User: The target is a thioesterase-like superfamily protein from Kurthia: MNRLDFLLEQGIKASPSESLLNVTFKEANKGQSICHWHITPEQLNGNGTVLGGFITAAADIGMAYALLSVVKPDIAFTSISIQSTYHRPGTVGEAEIRTVVKKLGKTIAYVEAEVYQRNRVIATITSSLMLIKAS

The starting binder is a nanobody: EVQLVESGGGVVQPGGSLRLSCAASGFTSDILPMYWYRQAAGIERELIARIWFGGGADYVDSVKGRFTISRDNSENTMYLQMNSLRAEDTGLYYCAAIVGIGTTGNVKKYWGQGTLVTVSS

The predicted pose of the binder on its target:
């Protein structure tokens, strides 16, 4: 039983950040996750493309689900670092966030994400996370 | 009202095959995870397989390689192909689903009534 399974049995709802960003969880299995992201005009910068920081925040949500699918029910985590490379402008519409846990150590996890829009990668994101006991 | 209805159970000899179905109806949002559980006499109900809306599947070790879970999202029906059946596979097989994940509404788990599988030696 992983922590995602435990939380699903508790009847968890979308977090406030998922609701704020219009990110919808779709699946997570064996350290991989898929989320859909409905990008809205409120998420654009002054030039009409998605604010880069919102791309990073959306990916961070997907990273959490991927890691939840491989940690034990009593293990939580917190980000140490997040790095993003923005390859293409994001635009209003549907995007997909694909995440994979690349390394799961005893105390540190390393996770990578790709954000897709219109079948093209618009950003890649990496993160290191500290594993801690859930309270 | 959300309903899950299992079918396809029956009596089979060891080494035989059965295909179970679970038809889902009455939901207003996508059903993201669907599950097969089984319950042998005198034992608590146990999870045996899960499938996500996108097709990602996972199994307990005792059925890996013998059972295959699949789903048809256009018909909202999940399947369990059971091959190389053994006497210990005998039991009631339940479909379950969690509805409301990723929404602001209520998240709830629904159960079917079960379908009986008997593997007789």
């Amino acid at each position: 039983m992983n922590r995602l399974d435990f939380l699903l049995e508790q009847g968890i709802k979308a977090s406030p950040s998922e609701s704020l960003l219009n990110v919808t969880f779709k699946e997570a299995n064996k350290g991989q996750s898929i989320c859909h992201w409905h990008i809205t005009p409120e998420q654009l910068n002054g030039n009409g493309t998605v604010l880069g920081g919102f791309i990073t925040a959306a990916a961070d949500i997907g990273m959490a689900y991927a890691l939840l699918s491989v940690v034990k029910p009593d293990i939580a985590f917190t980000s140490i670092s997040i790095q993003s490379t923005y390859h293409r402008p994001g635009t209003v519409g549907e995007a997909e966030i694909r995440t994979v846990v690349k390394k799961l150590g005893k105390t540190i996890a390393y996770v990578e994400a790709e954000v897709y829009q219109r079948n093209r990668v618009i950003a890649t994101i990496t993160s290191s996370l500290m594993l801690i006991k859930a309270s | 009202e959300v309903q899950l209805v299992e079918s396809g159970g029956g009596v089979v000899q060891p080494g035989g095959s059965l295909r179970l179905s679970c038809a889902a109806s009455g939901f207003t949002s996508d059903i993201l995870p669907m599950y097969w559980y089984r319950q042998a006499a005198g034992i608590e109900r146990e999870l045996i397989a899960r499938i996500w809306f996108g097709g990602g599947a996972d199994y307990v070790d005792s059925v890996k390689g013998r059972f295959t879970i699949s789903r048809d999202n256009s018909e909202n029906t999940m399947y369990l192909q059971m091959n190389s059946l053994r006497a210990e596979d005998t039991g009631l097989y339940y479909c379950a689903a969690i509805v409301g994940i990723g929404t602001t509404g209520n998240v709830k788990k629904y159960w079917g009534q079960g379908t009986l599988v008997t593997v007789s030696s």

How does it sit on the target?

Reply: Every structure and outcome here is computed, and none has been tested experimentally. Numbering is sequential along each chain, with no antibody scheme.

The binder's W52, in CDR2, lies against target L4, L8, F25, E27, A28 and N29 and hydrogen bonds to the A28 backbone. In CDR3, binder I98 and I101 also meet target L8, and binder V107 rests on the target loop at G11 and K13. Binder R50, D58 and K109 form salt bridges with target D5, K30 and E9, respectively.

User: What happens with I to L at position 101 and K to Y at position 109 of the binder?

Reply: Predicted affinity falls sharply. In the baseline, meaning the best design so far, binder I101 touches target L8 and F25, and binder K109 pairs with target E9. Tyrosine lacks the charge for that pairing, but the variant has no reliable pose, and either CDR3 mutation could be responsible.

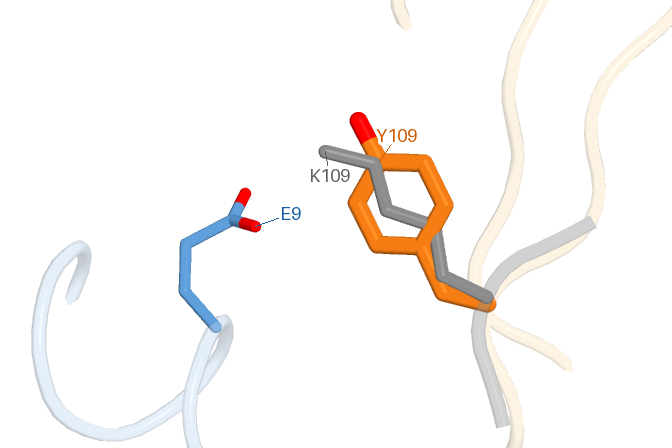
K to Y at position 109, overlaid on the earlier pose near target E9, with the old side chain gray, the new one orange and target residues blue. These views use one predicted model apiece and draw its polar contacts as dashes; a bond that most other predictions lack is treated as absent in the text.

User: And W to I at position 52?

Reply: This is predicted to destabilize the complex. The tryptophan spans a target helix and strand, while isoleucine is smaller and has no side-chain hydrogen bond donor. It probably cannot cover that surface, although the variant's placement is too uncertain to show this.

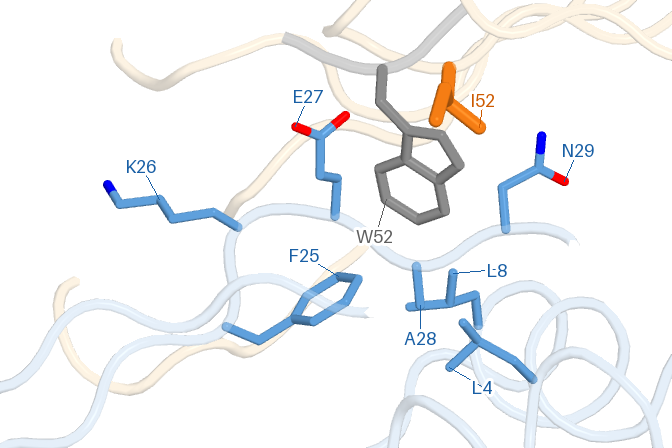
W to I at position 52, with target L4, L8 and F25 through N29.

User: What about L to I at position 32 with G to L at position 105?

Reply: The pair comes out behind the baseline. Binder L32, in CDR1, leans on target K26, and binder G105, in CDR3, grazes target K13. Altered branching or a stiffer loop might spoil the fit, but there is no dependable pose to inspect.

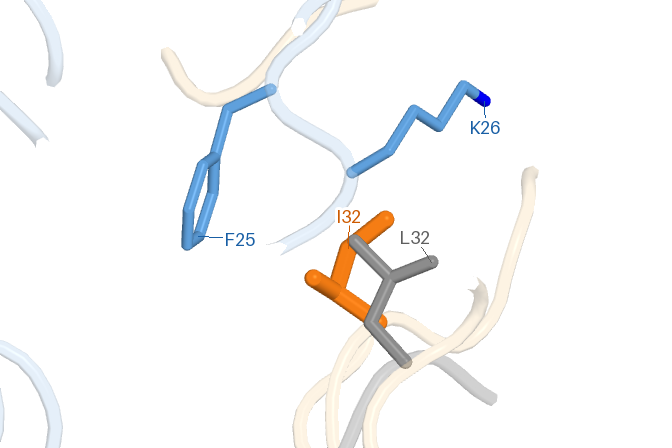
L to I at position 32, beside target F25 and K26.

User: How about F to T at position 53 and G to L at position 102?

Reply: Predicted affinity falls. Binder F53, in CDR2, has no consistent target contact, and binder G102, in CDR3, only brushes target A14 and T24. The variant cannot be placed reliably, and those sparse contacts do not explain the loss.

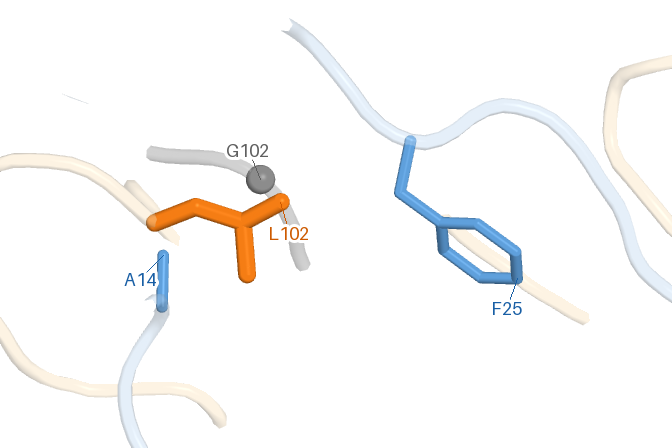
G to L at position 102, near target A14 and F25.

User: And G to L at position 102 with G to N at position 105?

Reply: This variant comes out far behind. Both glycines only skim the target, and no clear pose emerges without them. Glycine permits backbone shapes that other residues resist, so CDR3 may need that freedom, perhaps at position 102, which the previous variant also changes.

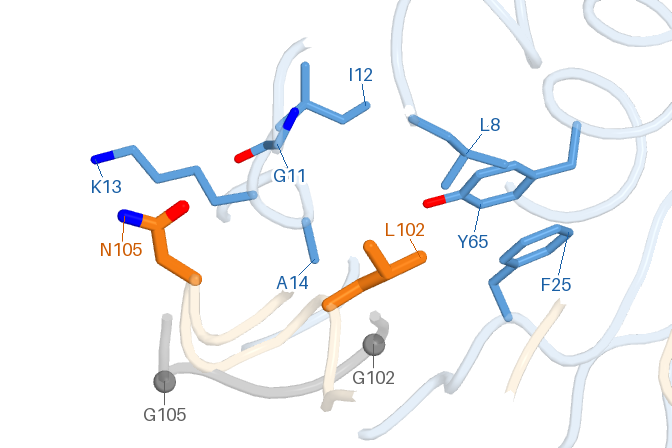
G to L at position 102 and G to N at position 105, with target residues including G11 through A14 and F25.

User: What do L to Y at position 32 and W to F at position 52 do?

Reply: They are predicted to destabilize the complex greatly. A bulkier ring replaces the leucine against target K26, while phenylalanine lacks the ring NH that tryptophan can offer the backbone of target A28. Either could matter, and the new arrangement is unresolved.

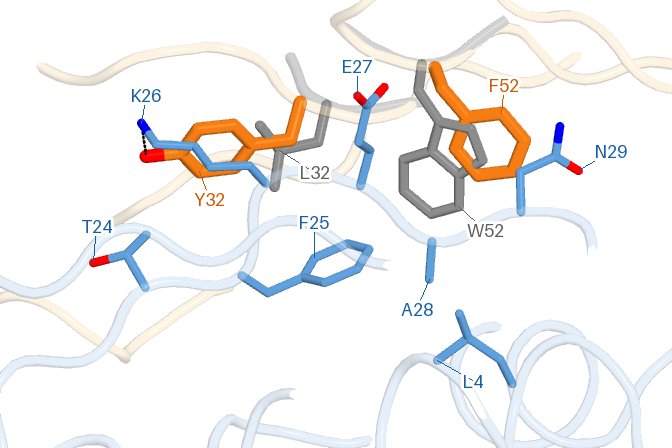
W to F at position 52 and L to Y at position 32, with target L4 and T24 through N29.

User: What about F to I at position 53?

Reply: Predicted affinity rises sharply, and this becomes the baseline. Where the phenylalanine has no steady partner, binder I53 rests against target K26. Binder W52 gains a hydrogen bond to target N29, and binder V107 gains a backbone one to target G11. Meanwhile binder A57 loses its bond to target N29, and binder I101 leaves target L8 and F25. Removing the ring seems to let the whole nanobody settle differently.

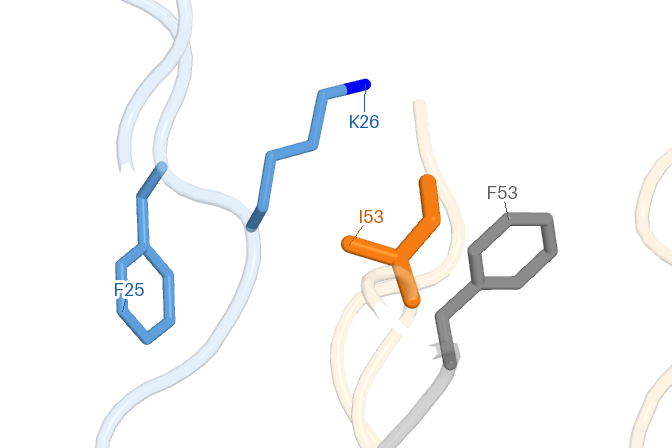
F to I at position 53, beside target F25 and K26.

User: And G to D at position 56 with K to R at position 109?

Reply: The variant comes out far behind the new baseline. In CDR2, the backbone hydrogen bond from binder G56 to target E27 gives way to one from aspartate to target N29. Arginine keeps the salt bridge with target E9 but loses lysine's close packing. Despite some gains elsewhere, binder W52 loses target L8 and its bond to target A28, suggesting a shift at the center of the interface.

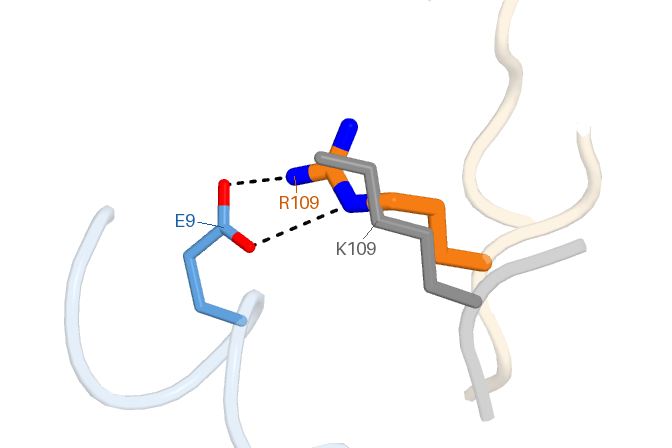
K to R at position 109, beside target E9.

User: How about G to E at position 56 and K to S at position 109?

Reply: Predicted affinity falls steeply, and no trustworthy pose remains. Serine cannot form the salt bridge with target E9, and glutamate puts a negative charge where glycine bonds to the acidic target E27. Both are plausible causes.

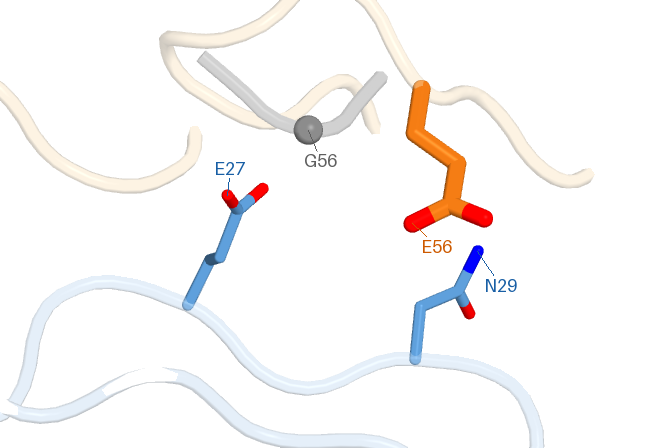
G to E at position 56, near target E27 and N29.

User: What about G to S at position 54 and V to T at position 107?

Reply: Together they are predicted to stabilize the complex, and both are carried forward. In CDR2, binder position 54 trades a backbone bond with target K26 for backbone and side-chain hydrogen bonds to target E27. Binder position 107 moves from target L8, G11 and K13 to target I12, resting against it and hydrogen bonding to its backbone.

Elsewhere, binder L32 gains contact with target F25 and K26, and binder Y37 bonds to target E9, while binder W52 loses its hydrogen bonds and its contact with target L8. Both new hydroxyls find partners, which may explain the gain, but neither can be credited alone.

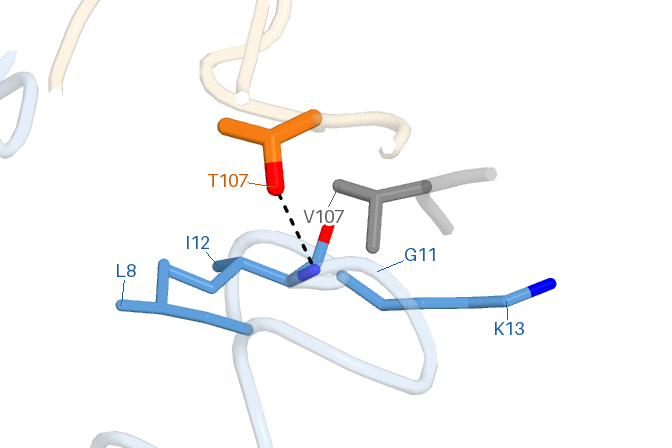
V to T at position 107, with target L8, G11, I12 and K13.

User: And Y to N at position 35 with N to D at position 106?

Reply: This pair comes out behind. Binder Y35, in CDR1, lightly touches target L8, whereas asparagine there makes no lasting contact. In CDR3, binder D106 keeps asparagine's bond to the backbone of target A14 and adds contact with target K13. Farther away, binder D30 loses a salt bridge with target K26 and binder R50 loses a bond to target N29, which may outweigh the added packing.

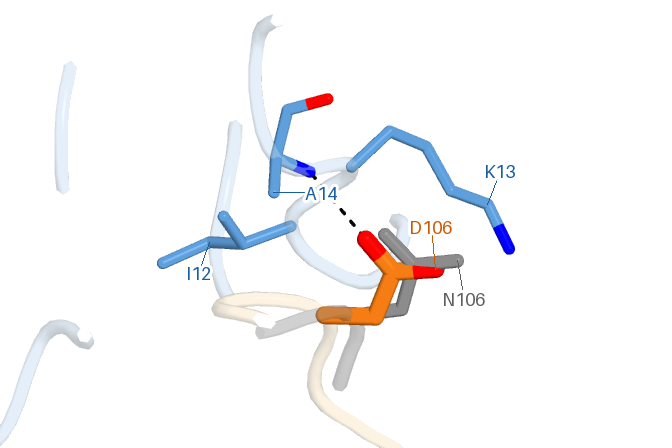
N to D at position 106, beside target I12, K13 and A14.

User: What do I to R at position 53 and G to Q at position 100 do?

Reply: Predicted affinity rises, and both join the baseline. By now binder position 53 only grazes target E27, as either isoleucine or arginine. In CDR3, binder G100 has no steady contact, but glutamine hydrogen bonds to target K26 and the backbone of target F25. Binder W52 also regains target L8. The contacts point toward the glutamine, though the pairing leaves its share uncertain.

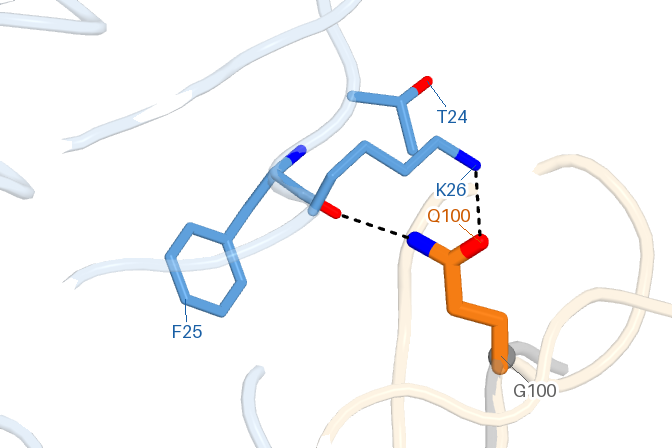
G to Q at position 100, with target T24, F25 and K26.

User: And Q to F at position 100?

Reply: This is predicted to destabilize the complex. Phenylalanine lies against target T24 but cannot make glutamine's hydrogen bonds to target F25 and K26. This stretch of strand appears to prefer a polar partner to extra hydrophobic surface.

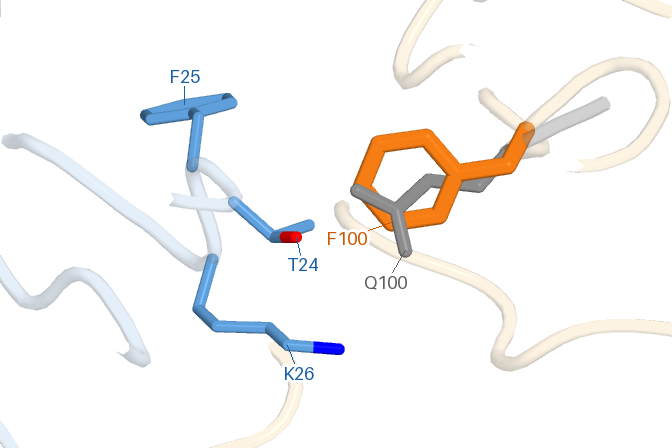
Q to F at position 100, with target T24, F25 and K26.

User: How about W to F at position 52 with Q to V at position 100?

Reply: Predicted affinity falls a long way. Binder F52 keeps target E27 and N29 but no longer reaches target L4, L8, F25 or A28. Valine loses glutamine's hydrogen bonds and finds nothing in their place. The loss probably reflects both shorter side chains.

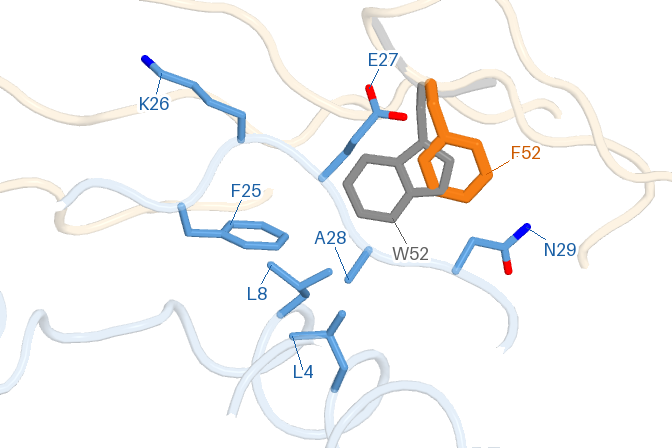
W to F at position 52, with target L4, L8 and F25 through N29.

User: What about L to Q at position 32 and I to L at position 98?

Reply: The variant comes out far behind. Binder L32 sits against target F25 and K26, whereas the polar glutamine merely brushes target K26 and E27. Binder position 98 still meets target L8, but binder T107 and K109 lose their packing against target I12 and E9. Either mutation might loosen the fit beyond its own site.

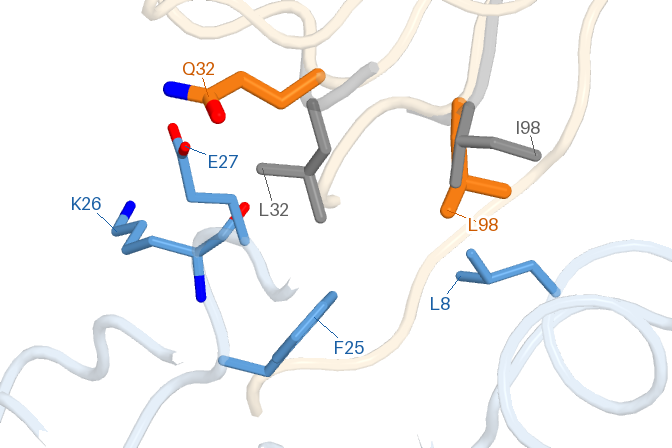
L to Q at position 32 and I to L at position 98, with target L8, F25, K26 and E27.

User: And G to R at position 105?

Reply: Predicted affinity is essentially unchanged, so the baseline keeps its glycine. That glycine skims target I12, A14 and T24, while arginine lies along target N22 and T24, hydrogen bonding to both and to the backbone of target V23. The cost of ordering a long side chain and stripping away its water may cancel those gains.

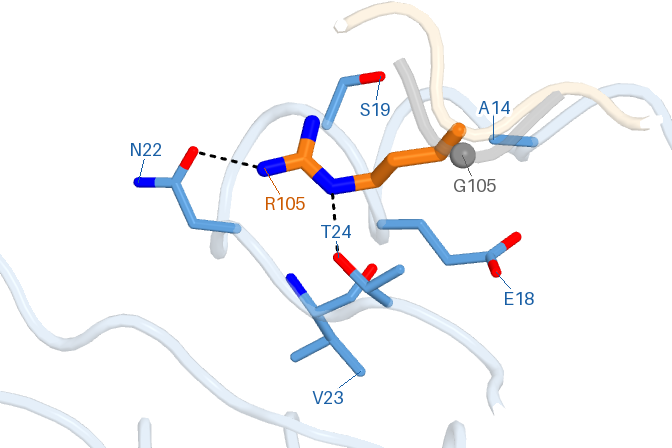
G to R at position 105, with target A14, E18, S19 and N22 through T24.

User: What happens with I to Y at position 98 and K to I at position 109?

Reply: They are predicted to destabilize the complex severely. Tyrosine still contacts target L8, but binder I109 gives up the salt bridge with target E9 and hardly reaches target L8. Binder framework residues Y37 and L47 gain contacts while binder D30, L32 and W52 lose some, suggesting that the nanobody tilts.

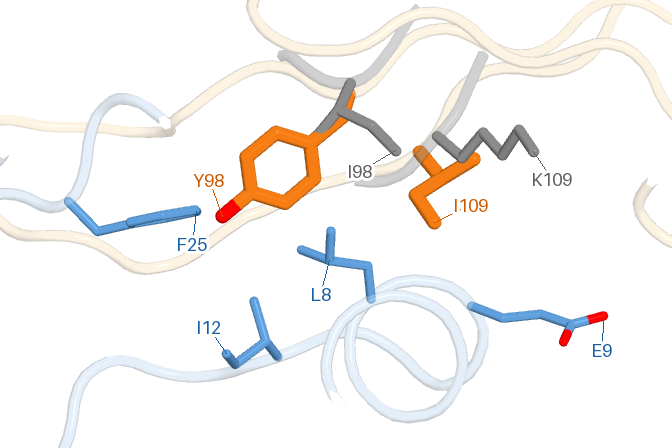
I to Y at position 98 and K to I at position 109, with target L8, E9, I12 and F25.

User: And N to D at position 106 alone?

Reply: It comes out about level with the baseline and is not kept. The bond to the backbone of target A14 persists, and contact with target K13 is added. This suggests that Y to N at position 35 drives the loss in the earlier pair, although the baselines differ.

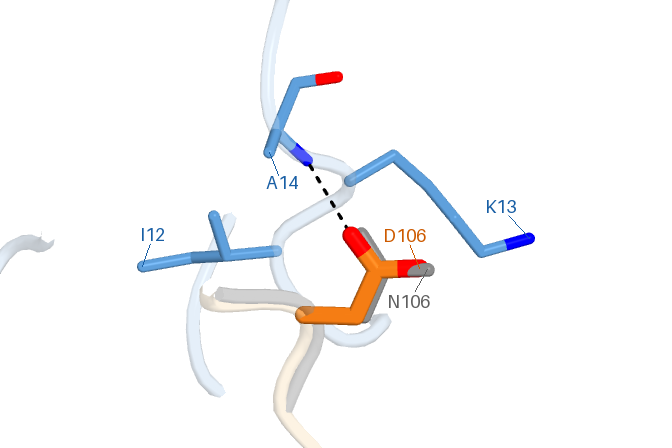
N to D at position 106, beside target I12, K13 and A14.

User: Which design is best overall?

Reply: The one that comes out on top, far ahead of the start in the prediction, is: EVQLVESGGGVVQPGGSLRLSCAASGFTSDILPMYWYRQAAGIERELIARIWRSGGADYVDSVKGRFTISRDNSENTMYLQMNSLRAEDTGLYYCAAIVQIGTTGNTKKYWGQGTLVTVSS

It carries F to R at position 53, G to S at position 54, G to Q at position 100 and V to T at position 107, and its interface is modelled with confidence.

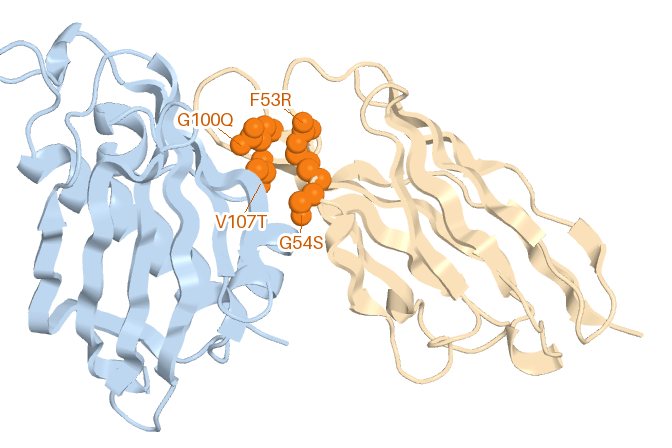
The whole final complex, with the target pale blue, the binder pale orange and side chains that differ from the start as orange spheres.

User: What does this target want from a binder?

Reply: The predictions favor a hydrophobic center, with binder W52 spanning helix and strand, binder L32 on target F25 and K26, and binder I98 on target L8. Around it they favor hydrogen bonding side chains: glutamine at position 100 for the target strand and, judged as a pair, the small hydroxyls of binder S54 and T107 for target E27 and I12. Binder N106 bonds to the backbone of target A14, and aspartate serves about equally. Complementary charges complete the interface, with binder D30, R50, D58 and K109 facing target K26, D5, K30 and E9.

On the binder, they disfavor shrinking W52, a hydrophobic replacement for Q100 and the starting phenylalanine at position 53. Less certainly, since these mutations appear only in pairs, they disfavor acids at position 56, leucine at position 102, and replacing L32, Y35, I98 or K109.